The target was an HTH merR-type domain-containing protein from the Terrabacteria group: MNISEASQSSGLSIDTLRYYEKMGAIPNIKRNAHGQRDYTELDLQWIYVAKCMRQAGLSMNSLVEYVKLSQEGDTTINRRVKILKSQLDELIIKQNEIQETIELLTHKINHYDQVLQPKTKE

The starting binder was this nanobody, numbered sequentially along its chain: QVQLQESGGGLVQPGGSLRLSCAASGSIFDILAMGWYRQVPGKERELVATIFGEDMTYFADSARGRFTISRGNAKNTVYLQMNNLKPEDTAVYYCWSTTWLDPFEKTWGQGTQVTVSS

Structure prediction before any mutation:
Amino acid sequence: MNISEASQSSGLSIDTLRYYEKMGAIPNIKRNAHGQRDYTELDLQWIYVAKCMRQAGLSMNSLVEYVKLSQEGDTTINRRVKILKSQLDELIIKQNEIQETIELLTHKINHYDQVLQPKTKE
Amino acid sequence: QVQLQESGGGLVQPGGSLRLSCAASGSIFDILAMGWYRQVPGKERELVATIFGEDMTYFADSARGRFTISRGNAKNTVYLQMNNLKPEDTAVYYCWSTTWLDPFEKTWGQGTQVTVSS
């Protein structure tokens, strides 16, 4: 499939697909006889993995390292796991911060509900 | 561990339609992609279609325009709708999946026979 079809299928812009290839966030895309990018199913797998990792919050540098290590085979599994664990720890911290904010807002809303509520005893 | 069970194969006349389904069970929460390969006896398996997540798809040239792939509501089932079937579509169709643990290694079903013959 060409870059326009890959963009439509993945939901990533053409510029994003070119950027991912340029930075190494996906492996290099083979060209057809006319010099145009020809995306295979394997290329779409790499694109989907890259898309998911970016959505999980990996920096571009971490994603590029993850892809490079993945291409080196099983000897790099421990290093790849370390990248993922680091991002997981960051997400857990963010989750805890969000939870604290939810609790603060809930408390303030409940307080205003008491102020606005008609008194039923009296 | 994911387990895959295909269904919907059978005998159909040229120009007809079939809908294959594949149900995943086991550790389905980490499924990354699902799809279909097919195999004619004596030949290597060939890709038919892949779905990544809910709606990112890829089709082999032989399937493009005639086949569609979709996920069920529970995201543990994939469907292959095959229209305008031809004798060369006759094969064993294998469902496959990948997971976040191993996004480039496929787990395979047992296969379902599709036969297109007058």
């Amino acid at each position: 499939m060409n870059i326009s079809e890959a963009s439509q299928s993945s939901g990533l812009s053409i510029d994003t697909l070119r950027y991912y290839e340029k930075m190494g966030a996906i492996p290099n895309i083979k060209r057809n006889a006319h010099g145009q990018r020809d995306y295979t199913e394997l290329d779409l797998q790499w694109i989907y993995v890259a898309k998911c990792m970016r959505q999980a919050g990996l920096s571009m540098n971490s994603l590029v390292e993850y892809v490079k290590l993945s291409q080196e085979g099983d000897t790099t599994i421990n290093r790849r796991v370390k990248i993922l664990k680091s991002q997981l720890d960051e997400l857990i911290i963010k989750q805890n911060e969000i939870q604290e904010t939810i609790e603060l807002l809930t408390h303030k809303i409940n307080h205003y509900d008491q102020v606005l509520q008609p008194k039923t005893k009296e | 561990q994911v387990q895959l069970q295909e269904s919907g194969g059978g005998l159909v006349q040229p120009g007809g339609s079939l809908r294959l389904s594949c149900a995943a069970s086991g550790s389905i929460f980490d499924i990354l992609a699902m799809g279909w390969y097919r195999q004619v006896p004596g030949k290597e398996r060939e890709l038919v279609a892949t779905i990544f997540g809910e709606d990112m798809t890829y089709f082999a040239d032989s399937a493009r325009g005639r086949f569609t792939i979709s996920r069920g509501n529970a995201k543990n089932t994939v469907y292959l709708q095959m229209n305008n079937l031809k004798p060369e579509d006759t094969a064993v169709y294998y469902c496959w999946s990948t997971t976040w643990l191993d996004p480039f290694e496929k787990t395979w079903g047992q296969g379902t026979q599709v036969t297109v013959s007058s």

Every structure and binding outcome here was computed, and none was tested at the bench.

## Step 1: Positions 50 and 56

Let's begin with T50H/M56S, in the binder's CDR2. Thr50 had hydrogen-bonded to the target's Glu41, while Met56 lay against the target's Ser9, Ser10, Leu44, Ile47 and Tyr48.

When the pair was modeled, the complex was destabilized, so the starting design remained the running best. The binder shifted, His50 bonded to target Tyr48 instead, and Ser56 reached only Ser10. Either the lost glutamate bond or the lost hydrophobic cover could have been responsible.

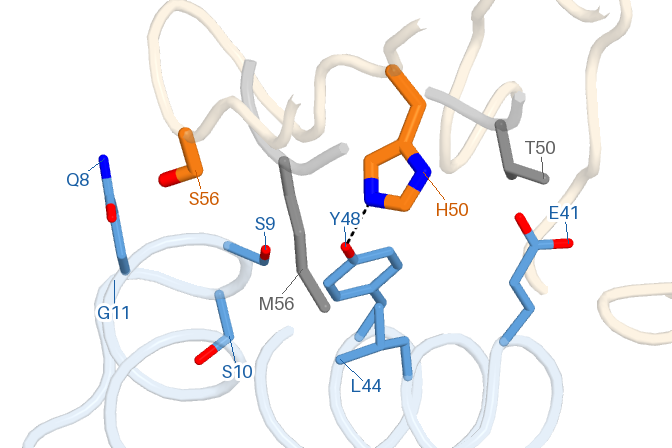
T50H/M56S, with old side chains in gray, new ones in orange, and target residues including Ser10, Glu41 and Tyr48 in blue. Each close-up shows one of several predicted models, with close polar atoms joined by dashes; a bond that most other predictions lack is treated as absent in the text.

## Step 2: Positions 32 and 52

Next came L32H/F52H. Leu32, in CDR1, had rested on the target's Tyr48, and Phe52 on a helical face formed by the target's Glu41, Leu44, Gln45 and Tyr48.

The mutant was predicted to bind far less avidly than the running best and was dropped. It could not be placed reliably, leaving us no contacts to read. Histidine may have been too polar for this patch.

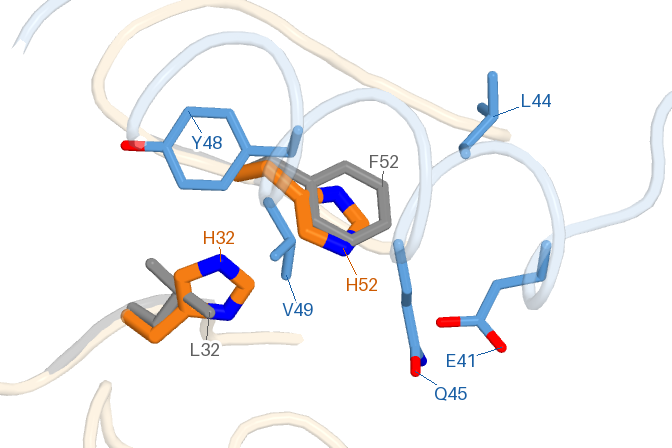
L32H/F52H near target Leu44, Gln45 and Tyr48.

## Step 3: Positions 50 and 58

T50E/Y58F replaced the threonine bonded to target Glu41, along with a tyrosine that touched the target's Met1, Thr40, Glu41 and Leu44.

When these mutations entered the running best, predicted binding declined sharply, and neither was kept. Phe58 retained most of the tyrosine's contacts, but Glu50 put a negative charge beside Glu41. Repulsion seemed the likelier cause.

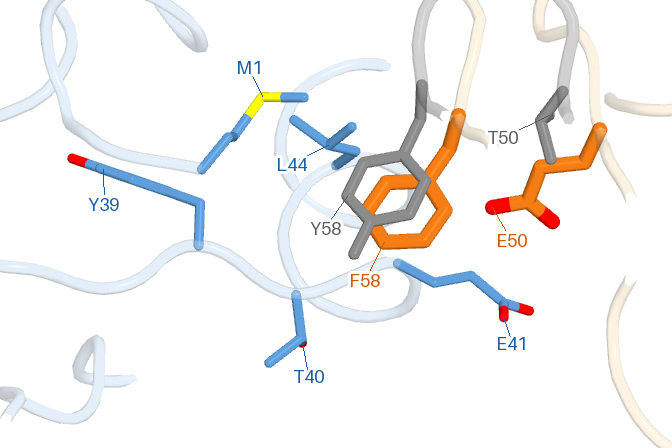
T50E/Y58F with target Met1, Glu41 and Leu44.

## Step 4: Positions 32 and 100

Now consider L32W/W100Y. Leu32 had touched target Tyr48, and Trp100, in CDR3, had covered target Cys52 and Met53.

The pair seemed inconsequential for predicted binding, and the running best stood. Trp32 spread across the target's Tyr48, Val49 and Cys52, while Tyr100 found no lasting partner. Perhaps a gain in one loop offset a loss in the other.

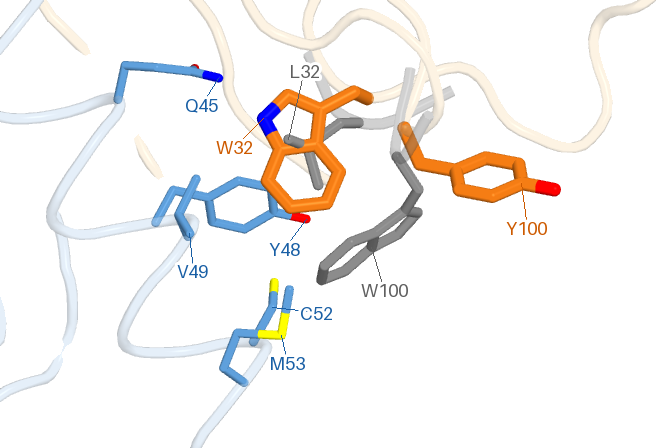
L32W/W100Y beside target Tyr48, Val49, Cys52 and Met53.

## Step 5: Positions 56 and 104

M56V/F104S was then made to the binder. Met56 had stretched from target Ser9 to Tyr48, and Phe104 had leaned on target Leu42, Gln45 and Trp46.

The computed outcome was a decline, and the pair was discarded. Val56 only grazed Ser9, Ser104 kept just Leu42, and the binder's Thr50 and Thr57 lost their hydrogen bonds to target Glu41 and Ser9. The smaller side chains probably gave up more than new contacts elsewhere could repay.

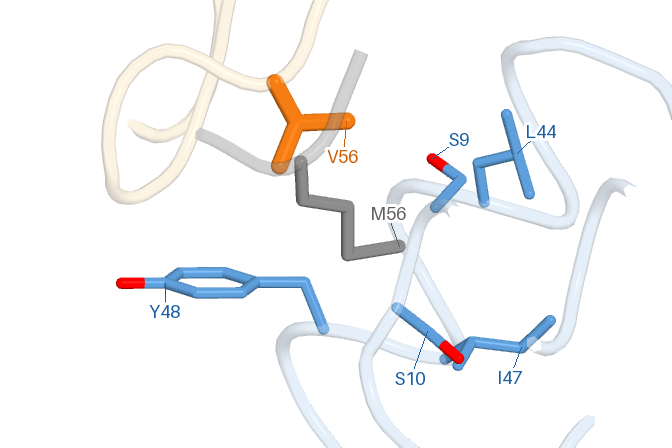
M56V among target Ser9, Ser10, Leu44, Ile47 and Tyr48.

## Step 6: Positions 103 and 105

P103L/E105R fell within CDR3, where Pro103 had brushed target Gln45 and Glu105 had no regular partner.

With both in place, predicted binding rose, and this became the running best. Leu103 made a backbone hydrogen bond with Gln45, and binder Trp100 reached target Tyr48, although binder Asp102 now sat near the like-charged target Asp74. Arg105 held no persistent contact. The loop may have settled better, but we can't credit either mutation alone.

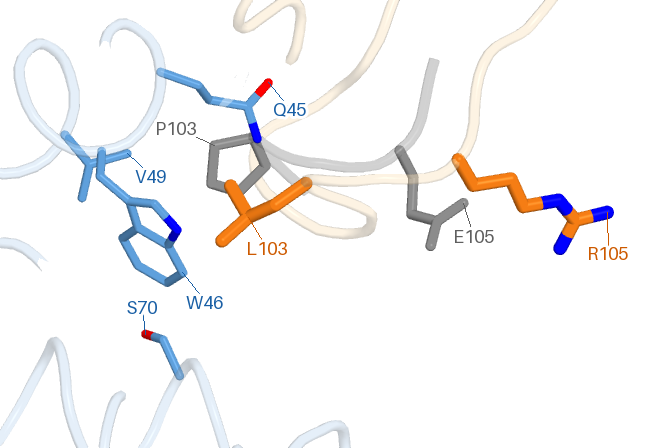
P103L/E105R with target Gln45, Trp46 and Ser70.

## Step 7: Positions 56 and 58

Back in CDR2 came M56S/Y58N. Both old residues had touched target Leu44, with Met56 extending to Ile47 and Tyr48, and Tyr58 to Thr40 and Glu41.

When this was modeled, the complex was greatly destabilized, and the variant was set aside. Ser56 hydrogen-bonded to the backbone of target Ser9, Asn58 touched only target Met1 and Leu44, and binder Lys106 formed a salt bridge with Glu41. Polar links apparently could not replace the buried nonpolar surface.

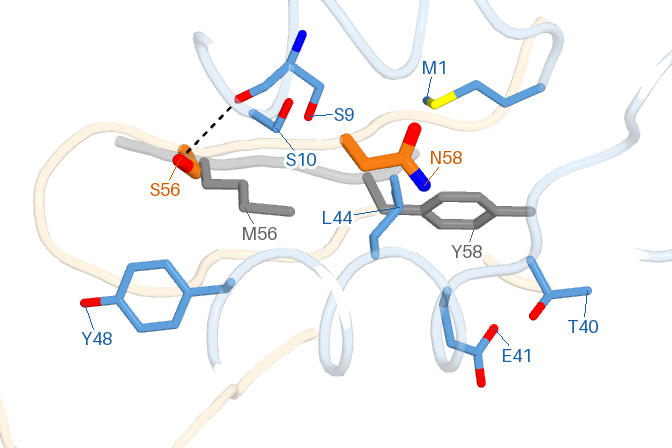
M56S/Y58N near target Met1, Ser9, Glu41 and Leu44.

## Step 8: Positions 53, 58 and 100

Then came G53W/Y58E/W100M. Gly53 had skimmed target Tyr48, Tyr58 had lain by target Glu41 and Leu44, and Trp100 had covered target Tyr48, Val49, Cys52 and Met53.

This mutant was expected to bind much less avidly than the running best and went no further. No trustworthy arrangement emerged, so crowding at 53, repulsion at 58 and the lost ring at 100 all remained guesses.

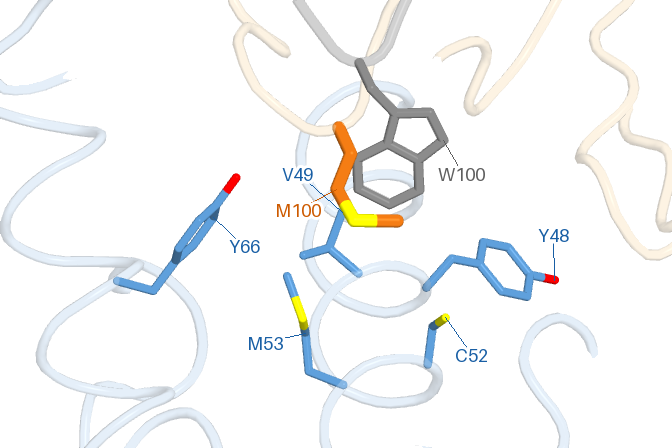
W100M with target Tyr48, Val49, Cys52 and Met53.

## Step 9: Positions 32 and 52 again

What about L32V/F52D? By now Leu32 touched the target's Gln45, Tyr48 and Val49, and Phe52 its Leu44, Gln45 and Tyr48.

When the pair was introduced, computed binding declined steeply, and the running best stayed. Again the binder's placement was uncertain. Plausibly, aspartate was costly to bury on a largely hydrophobic face near target Glu41.

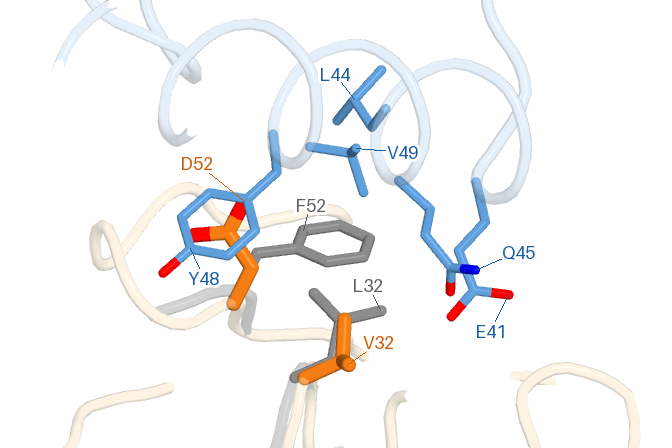
L32V/F52D, laid onto the earlier design's pose, beside target Glu41, Leu44, Gln45 and Tyr48.

## Step 10: Positions 58, 102 and 103

Y58W/D102S/L103P spanned both CDR2 and CDR3. Tyr58 had touched target Met1, Thr40, Glu41 and Leu44, Asp102 had sat near target Asp74, and Leu103 had its backbone bond to target Gln45.

In the model, the trio seemed favorable to binding, and it became the running best. Trp58 rested on Glu41 and Leu44, Ser102 hydrogen-bonded to Asp74, and the restored Pro103 met target Trp46. The binder's Trp100 and Leu101 also gained backbone bonds to target Arg80. Relieving repulsion at Asp74 may have let CDR3 draw closer, though no mutation was tested alone.

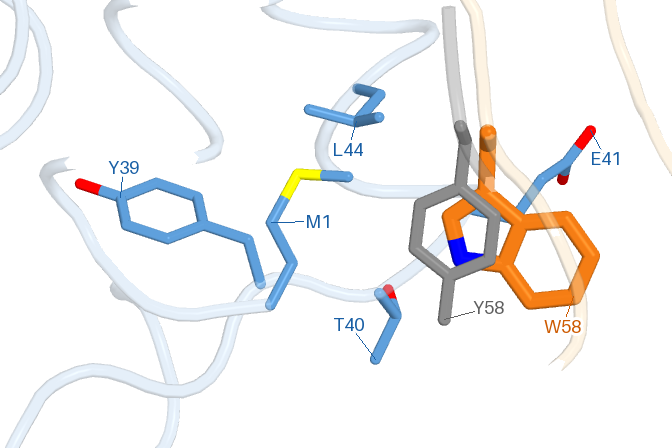
Y58W near target Met1, Thr40, Glu41 and Leu44.

## Step 11: Positions 52, 101 and 105

The next change was F52M/L101I/R105Y. Phe52 had covered target Leu44, Gln45 and Tyr48, Leu101 had engaged target Ile77 and Arg80, and Arg105 had by now formed a salt bridge with target Asp74.

The predicted outcome was a decline, so nothing was carried forward. Met52 and Ile101 kept their predecessors' partners, but Tyr105 disengaged, and binder Trp100 lost its bond to Arg80. The missing salt bridge was a likely contributor.

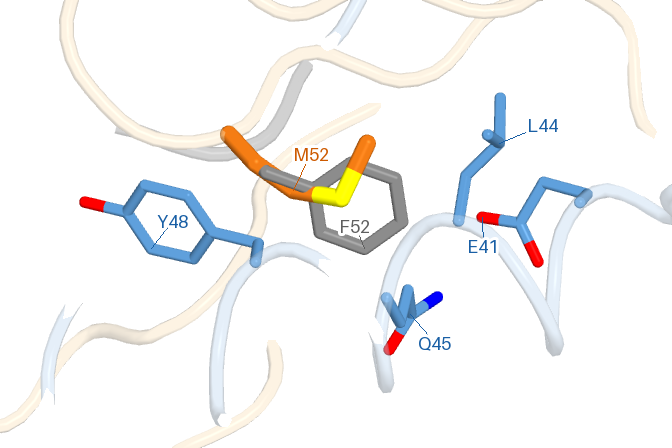
F52M against target Leu44, Gln45 and Tyr48.

## Step 12: Positions 98 and 101

T98I/L101F followed. Thr98 had just reached target Gln45, while Leu101 had nestled against target Ile77 and made a backbone bond with target Arg80.

With these in place, modeled binding fell, and both were dropped. Ile98 stayed peripheral and Phe101 lost its hold. The bonds from binder Trp100 to Arg80 and binder Ser102 to target Asp74 also vanished. The rigid ring perhaps fitted poorly, unsettling its neighbors.

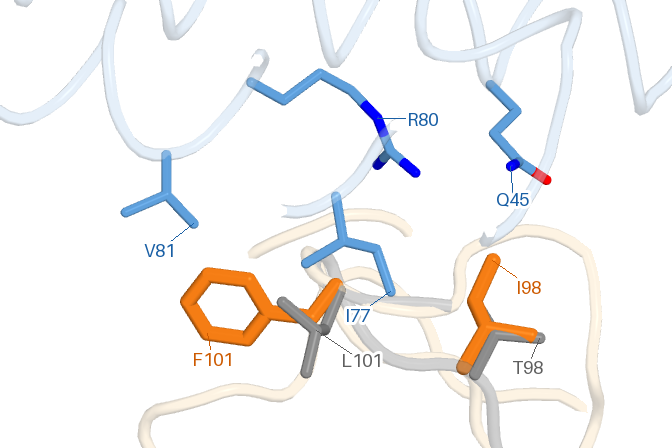
T98I/L101F with target Gln45, Ile77 and Arg80.

## Step 13: Positions 52 and 104

F52M/F104S replaced two phenylalanines. Phe52 still lay on target Leu44, Gln45 and Tyr48, while Phe104 now touched target Trp46, Gln71 and Gly73.

When the pair was modeled, the complex was destabilized, and the running best was retained. Met52 kept the same partners, but Ser104 merely brushed target Leu42. Binder Thr50 and Trp100 lost their bonds to target Glu41 and Arg80. As in step 5, serine may have been too small and polar at 104, though Met52 could have shared the blame.

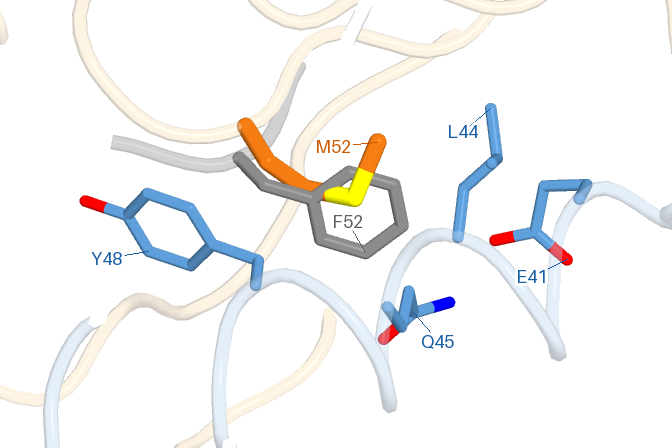
F52M beside target Glu41, Leu44, Gln45 and Tyr48.

## Step 14: Positions 102 and 104

Now take S102R/F104L. Ser102 had hydrogen-bonded to target Asp74, and Phe104 had lain against target Trp46, Gln71 and Gly73.

The mutant was predicted to bind more avidly than the running best, and took its place. Arg102 formed a salt bridge with Asp74 and lay along target Ile77, while Leu104 kept Trp46 and Gly73. Binder Pro103 gained a backbone bond to target Gln45 and contact with Ser70. Arginine's charge and long stem probably suited an acid beside a hydrophobic residue, although leucine may also have helped.

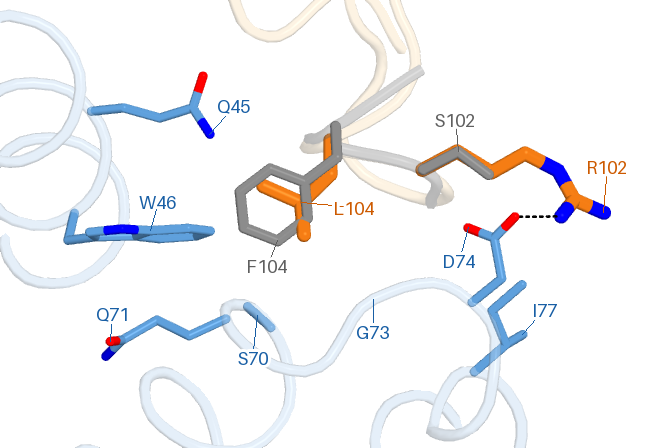
S102R/F104L with target Trp46, Gly73, Asp74 and Ile77.

## Step 15: Positions 50, 57 and 100

Here the mutations were T50I/T57P/W100Y. Thr50 had bonded to target Glu41, Thr57 had a backbone bond with target Ser9, and Trp100 had engaged target Tyr48, Val49, Cys52, Met53 and Arg80.

When they were introduced, predicted binding declined, and none was kept. Ile50 still touched Glu41 but had no hydroxyl to bond with it. Pro57 preserved the Ser9 link, and Tyr100 lost only Tyr48. The missing hydroxyl and the smaller ring were both plausible causes.

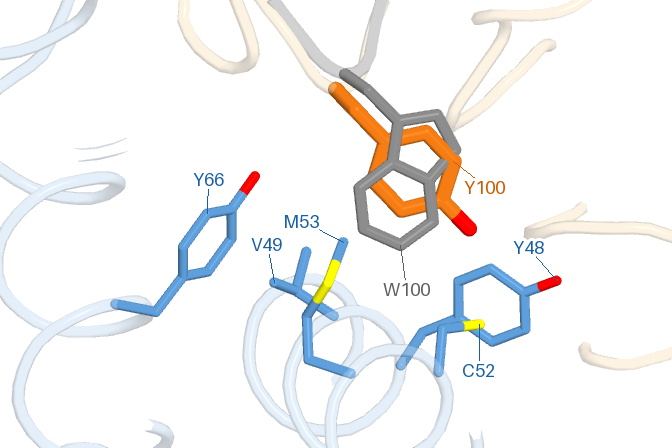
W100Y near target Tyr48, Val49, Cys52 and Met53.

## Step 16: Positions 58 and 105

W58F/R105K altered the tryptophan resting on target Glu41 and Leu44, and the arginine paired with target Asp74.

Placed in the running best, the pair seemed to matter little for predicted binding, and it was not adopted. Phe58 added target Met1 and Thr40, while Lys105 did not maintain the salt bridge. The effects may have canceled, or both may have been small.

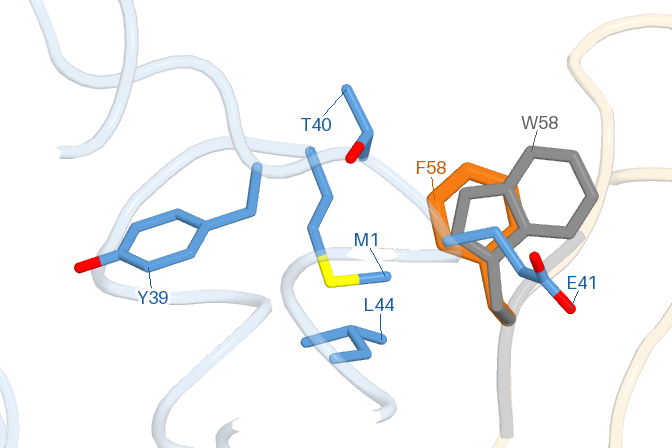
W58F with target Met1, Thr40, Glu41 and Leu44.

## What the predictions favored

The overall best came from step 14. It carried Y58W/D102R/F104L/E105R relative to the start and was predicted to bind far better: QVQLQESGGGLVQPGGSLRLSCAASGSIFDILAMGWYRQVPGKERELVATIFGEDMTWFADSARGRFTISRGNAKNTVYLQMNNLKPEDTAVYYCWSTTWLRPLRKTWGQGTQVTVSS

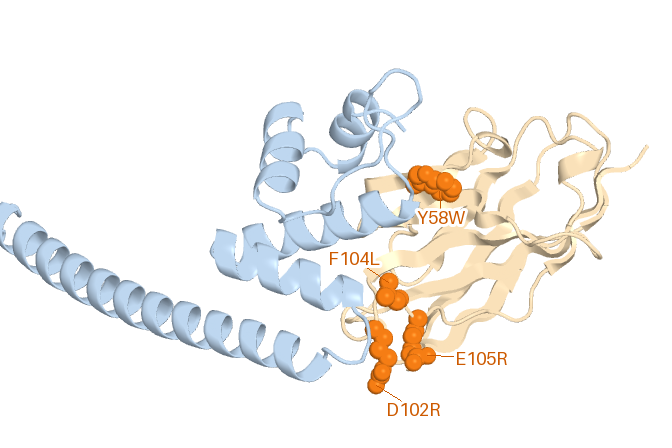
The whole final complex, with the target in pale blue, the binder in pale orange, and side chains that differ from the start as orange spheres.

So what did this target want? Mutations always came in groups, so these lessons are inferences. Along the target helix from Glu41 to Met53, the predictions favored substantial hydrophobic side chains on the binder: Leu32, Phe52, Met56, Trp100 and an aromatic ring at 58. Among them, Thr50 offered a hydroxyl to target Glu41.

In CDR3, they favored arginines at 102 and 105 facing target Asp74, Leu101 against Ile77, and Pro103 and a hydrophobic residue at 104 against Trp46, with the loop positioned for backbone bonds to target Gln45 and Arg80.

They disfavored designs with acidic residues near the target's Glu41 or Asp74, a bulky ring at binder position 101, or small or polar replacements at 52, 56, 58 and 104.